The target is a FeoA domain protein from the Terrabacteria group, a member of a family associated with bacterial uptake of ferrous iron. Its site combines an exposed β-strand edge with the neighboring sheet surface, loops and helices.

Target sequence: MQTNCVPLCDLRIGQSGIVHDIHECGNWQRRMLDLGFIEGTPVKAILHSPSGDPVAYEVRGSVIALRKEQSSQILVECEPVEEVVPTRSYVSGASLWR

The starting design is a 76-residue minibinder: GPPPPESAATARLRRARRDFALETRGSDESVDDLARRNVAFLRARGFIFLGPFSSEQYRSWYDSAMETARAVIAAQ

Backbone model:
């Protein structure tokens, strides 16, 4: 069974992941932990700007819009998606399948 | 199969963005001012924006929500 660990900012709208880790230490890490980005917590990308930055995420019932600089530092383990190109779903591609 | 239904959180966000567009229809405020007011309006309704955002990030967020409002403003 394949799973992917990707930056939060790589989730597409409607896609969910489980928080795995936060790369950066310091005040931003503590702030994000306080907001609920704790290992094991589900997170879903729900709305983004046309540029893809910022993006709104649903976590623990709250809606939190994050800049890409922030969301790139949060790693999530995402569910396989139907169209994720599958380096991960078996052994293929550099991208995710649908 | 059909796409999954949107969550209650997504529905709340879409409604709040629509309400702002209706409330500010016809405003002569700058796009930058409206973009900041949009975030303030949403914060008052319990949405969290973890800043600081650049002017471009405010603008990009606002553009997705306010296309109708912008078209009305531009027609004035």

The binder's short strand pairs with the target's backbone at V63 and A65. Its first helix lies by target L47 and E58, and its third helix meets the target loop running from S49 to P54.

All structures and effects on binding here are a prediction model's best guesses, not measurements. Each mutant is built on and compared with the best design so far, called the reference. Mutations always name binder residues.

I48D changes a strand isoleucine that rests against target L35 and I64 and makes backbone hydrogen bonds to V63 and A65. The prediction is that it leaves the binder holding the target less tightly. Aspartate keeps the backbone bonds and the I64 contact but loses L35, suggesting that a short, charged side chain is a poor match for this greasy patch.

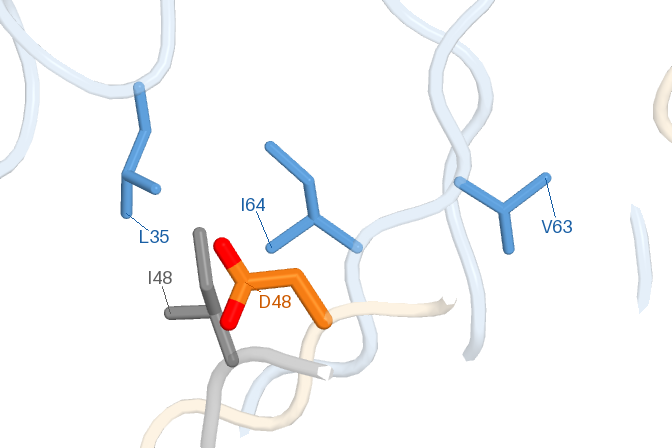
I48D beside target L35, V63 and I64, with the old side chain in gray, the new one in orange and target residues in blue. Here and below, any dashes link polar atoms that lie close in one sampled model; the discussion ignores those that don't recur across predictions.

Q57M replaces a third-helix glutamine that hydrogen-bonds to target D53 and E69 and lies against P54 and R67. For this variant, predicted affinity declines sharply. The model can no longer place the binder with confidence. Methionine is similar in size but has no amide, so the polar bonds are probably what it fails to supply.

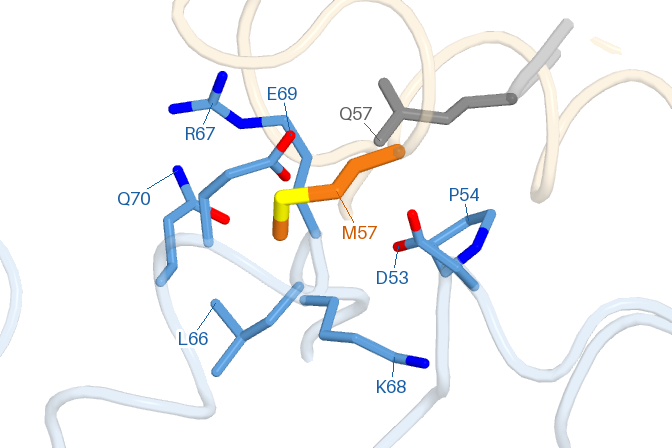
Q57M laid onto the earlier design's pose, near target D53, P54, R67 and E69.

I48P returns to the isoleucine that pairs with target V63 and A65 and touches L35 and I64. The model says it greatly weakens the interface. No reliable pose emerges. Proline lacks a backbone NH and restricts the chain's shape, so it likely disrupts the strand pairing that aspartate preserves.

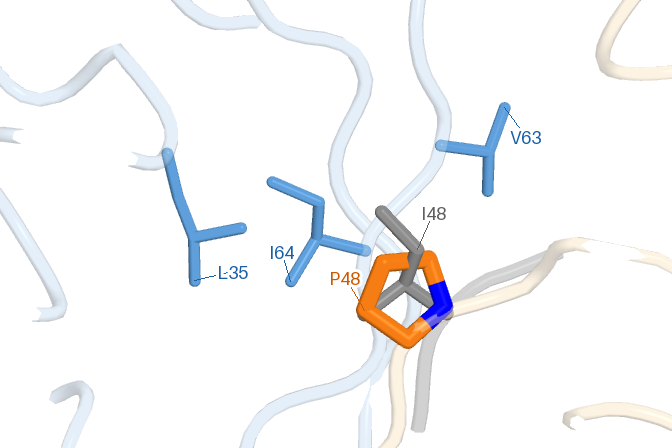
I48P with target L35, V63 and I64.

L50E alters a strand leucine nestled among target W28, R31, M32, L35, L66 and Q70, with backbone bonds to A65 and Q70. Relative to the reference, it strengthens the predicted association, and it is carried forward. Glutamate forms a salt bridge with target R31 while still touching M32, L66 and Q70. Its backbone keeps the bond to A65 and trades Q70 for R67. The gain plausibly comes from pairing with a positive charge while retaining much of the packing.

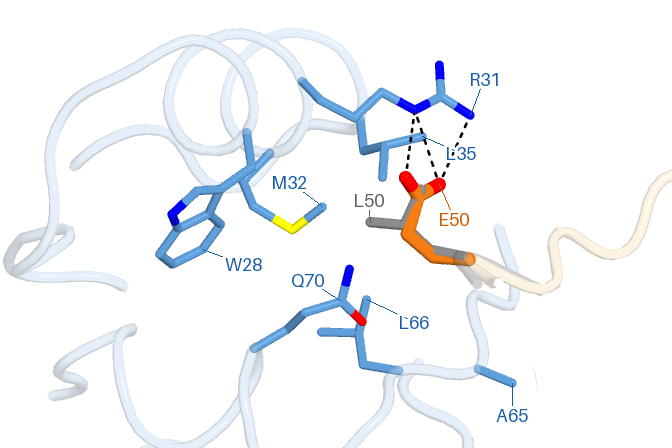
L50E among target W28, R31, M32, L35, L66 and Q70.

P5G+T10E changes a loop proline with no steady target contact and a first-helix threonine that grazes target I46 and E58. The pair is expected to leave the binder binding more tightly, and both mutations join the reference. Binder E10 makes a salt bridge with target K44 and leans on I46, though it sits near the like-charged E58. Binder G5 just brushes K44, while binder P3 and D63 pick up target L96 and P50, respectively. The salt bridge is an appealing explanation, but neither mutation is tested alone.

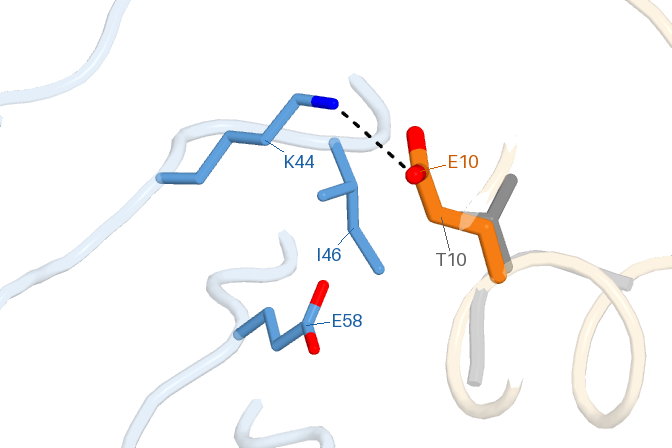
T10E with target K44, I46 and E58, the old binder laid onto the new pose.

V31L enlarges a second-helix residue that makes no lasting contact with the target. Computed affinity holds steady, so the reference stays. Leucine makes no contact either, which probably explains the indifference.

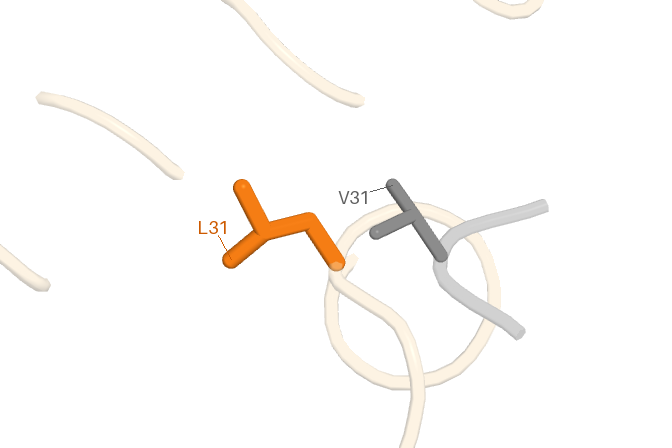
V31L, with no target residue close enough to draw.

V72I modifies a third-helix valine that touches W97 near the end of the target chain. The model says the interface is about as strong as before, and the mutation is not kept. Isoleucine loses that contact, and binder P3 leaves target L96, hinting that the target's tail contributes little.

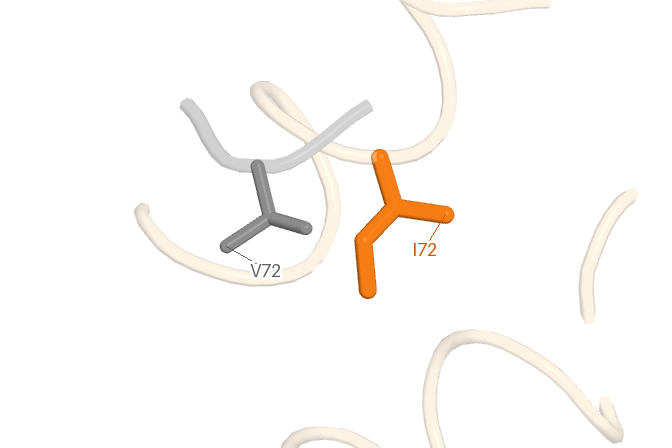
V72I, with the old binder laid onto the new pose and no target residue near enough to show.

D63L swaps out the third-helix aspartate resting on target P50. Relative to the reference, the predicted association is essentially unchanged, and aspartate stays. Leucine finds no steady partner, so this contact with P50 appears dispensable.

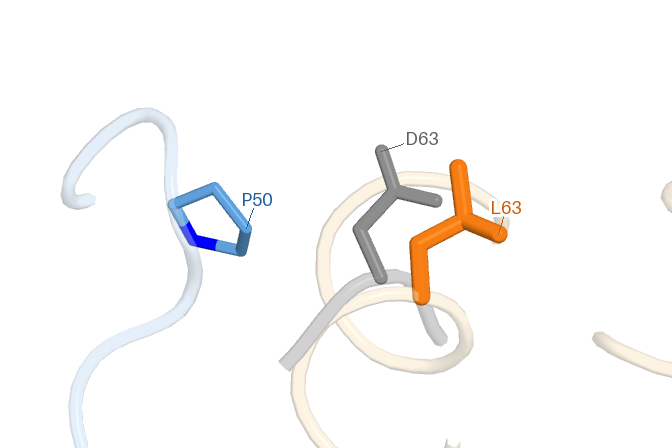
D63L beside target P50.

S60Y replaces a third-helix serine that hydrogen-bonds to target S49 and S51, including the latter's backbone. The mutant is predicted to bind less tightly. Tyrosine lies against S51 without those bonds. Binder F53 gains contact with target A65, but binder E50 and Q57 lose their links to target R67, and binder P3 leaves target L96. The ring seems too large to put a hydroxyl where the loop can use it, and may nudge the nearby interface.

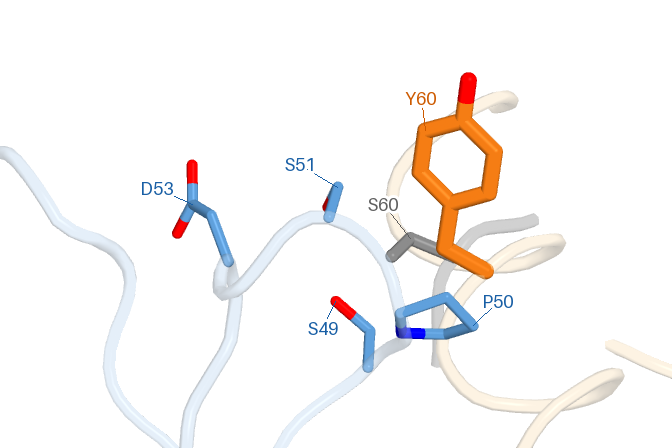
S60Y with target S49, P50, S51 and D53.

R17Q changes a first-helix arginine that lies against target L47. For this variant, modelled affinity improves, making it the new reference. Glutamine has no steady target contact, and binder P3 lets go of target L96. The contacts do not explain the gain.

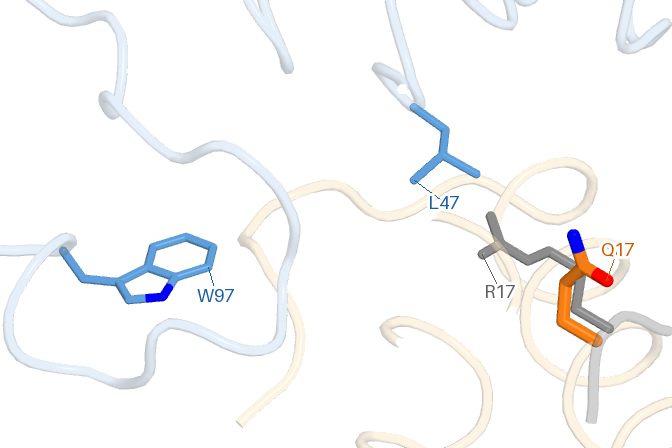
R17Q with target L47 and W97.

S64A removes a third-helix hydroxyl that bonds to the backbone of target H48. The model says the interface keeps about the same strength, so serine remains. Alanine settles against target L47 and S49, perhaps making up for the missing hydrogen bond.

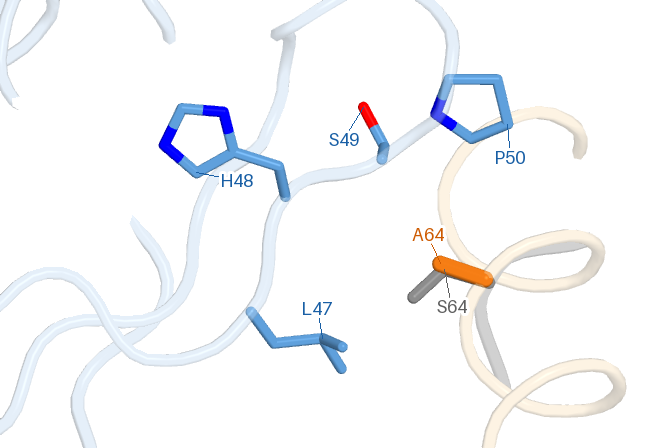
S64A with target L47, H48, S49 and P50.

L13I+G51A alters a first-helix leucine touching target I46 and L47, and a glycine whose backbone bonds to target R67. Compared with the reference, the pair makes little difference to the computed association and is not adopted. Isoleucine retains only L47, and alanine merely skims R67. Binder S64 gains target S49, while binder R12 loses a hydrogen bond to the backbone of target G61. These details seem adjustable, although the two mutations could offset each other.

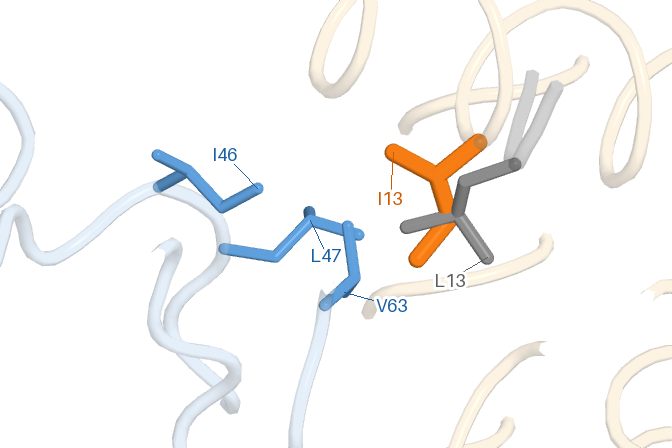
L13I with target I46, L47 and V63.

F49D replaces the strand phenylalanine that covers target A65. It is expected to leave the binder binding far less tightly. Aspartate hardly reaches A65, while binder S64 picks up target P50. Putting a charge in place of a large nonpolar group likely costs packing, and aspartate's low preference for strands may unsettle the pairing too.

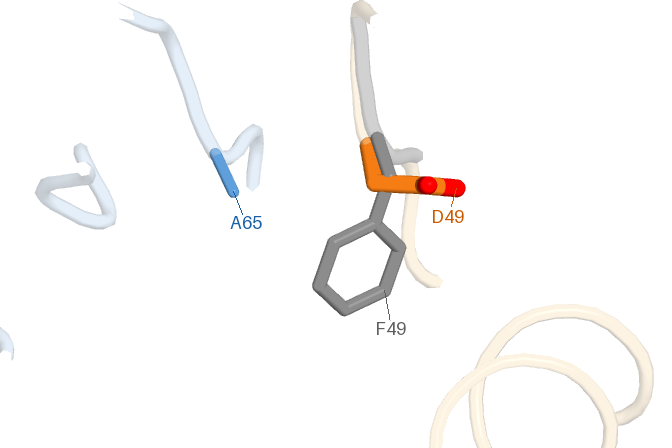
F49D beside target A65.

P3W+A9M changes a loop proline that now has no steady target contact and a first-helix alanine touching target E58. Predicted affinity holds steady, and neither mutation is kept. Tryptophan finds no partner. Methionine reaches target V63 as well as E58, while binder R12 loses its bond to target G61, so the extra packing apparently brings no net benefit.

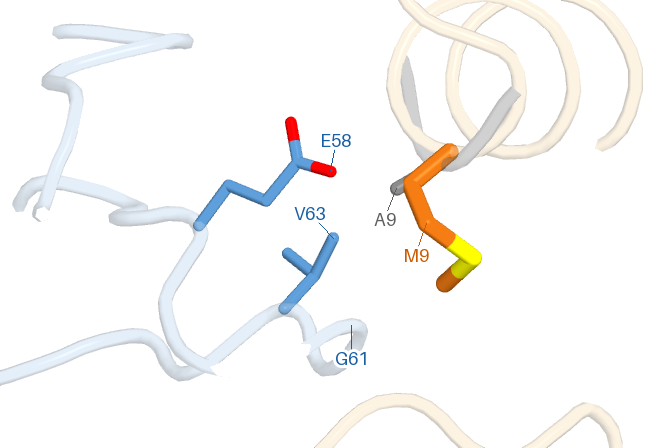
A9M with target E58, G61 and V63.

F49L revisits the phenylalanine over target A65. The model says it leaves the strength of the interface about the same, and the reference keeps phenylalanine. Leucine still covers A65. Taken with F49D, this suggests that the position needs nonpolar bulk but can do without an aromatic ring.

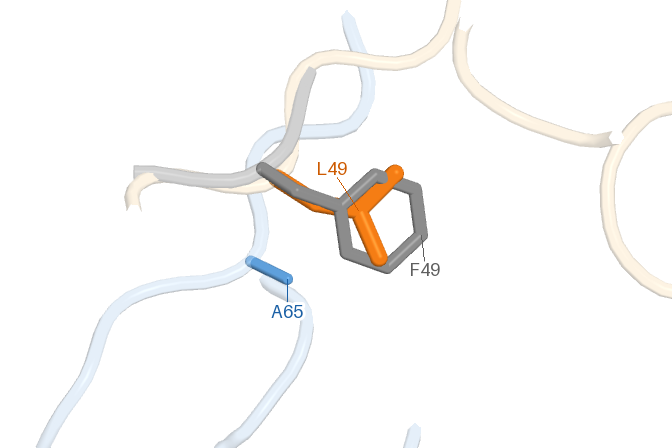
F49L beside target A65.

G1I changes the binder's N-terminal residue, which has no steady contact with the target. Relative to the reference, it weakens the modelled association. Isoleucine makes no steady contact either, so the contacts offer no explanation.

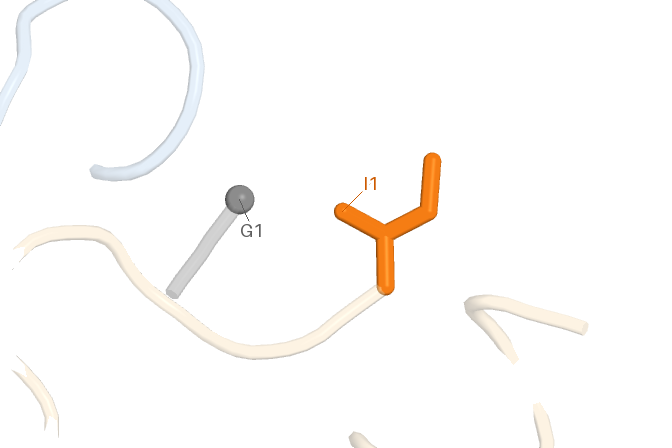
G1I, with the old binder laid onto the new pose and no target residue close enough to draw.

A9W replaces the first-helix alanine next to target E58. The binder is predicted to hold the target less tightly. Tryptophan touches target E58, G61 and V63 and bonds to the G61 backbone. Binder R12 loses its own bond there, and binder S64 gains target S49. The R12 bond also disappears in neutral mutants, so its loss alone is an unlikely cause. A rigid ring may simply fit less comfortably than alanine or flexible methionine.

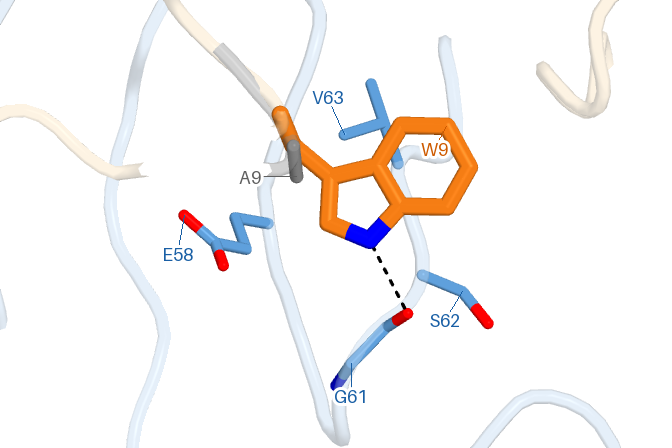
A9W with target E58, G61, S62 and V63.

The best design overall is P5G+T10E+R17Q+L50E, which has a confidently modelled interface and is predicted to bind far better than the starting design.

Final sequence: GPPPGESAAEARLRRAQRDFALETRGSDESVDDLARRNVAFLRARGFIFEGPFSSEQYRSWYDSAMETARAVIAAQ

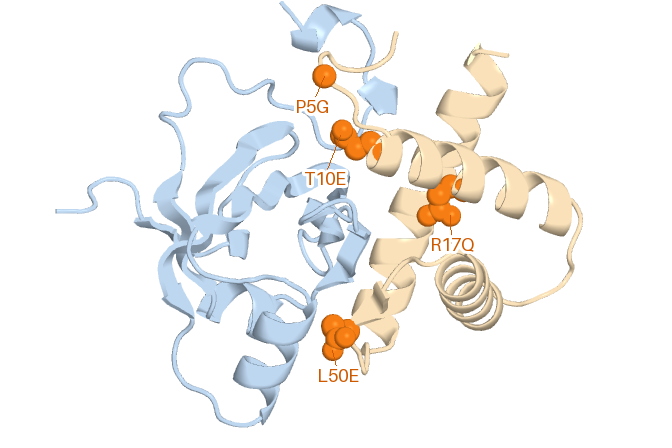
The whole final complex, with the target in pale blue, the binder in pale orange and the side chains that differ from the start as orange spheres.

Against this target, the predictions favor a binder strand paired with target V63 and A65. Binder position 48 suits a nonpolar residue with a free backbone NH, such as isoleucine, and position 49 suits phenylalanine or leucine. At position 50, glutamate facing target R31 is preferred to leucine.

On the binder's third helix, the predictions favor glutamine at 57 beside target D53 and a small serine at 60 bonding to target S49 and S51. Binder F53 and W61 add aromatic packing around target P54, though neither is varied. Toward the binder's N-terminus, the preferred choices are glutamate at 10 near target K44 together with glycine at 5, and glutamine over arginine at 17. Alanine is enough at 9.

The predictions argue against aspartate at binder positions 48 and 49, proline at 48, methionine at 57, bulky aromatics at 9 and 60 and, for unclear reasons, isoleucine at 1.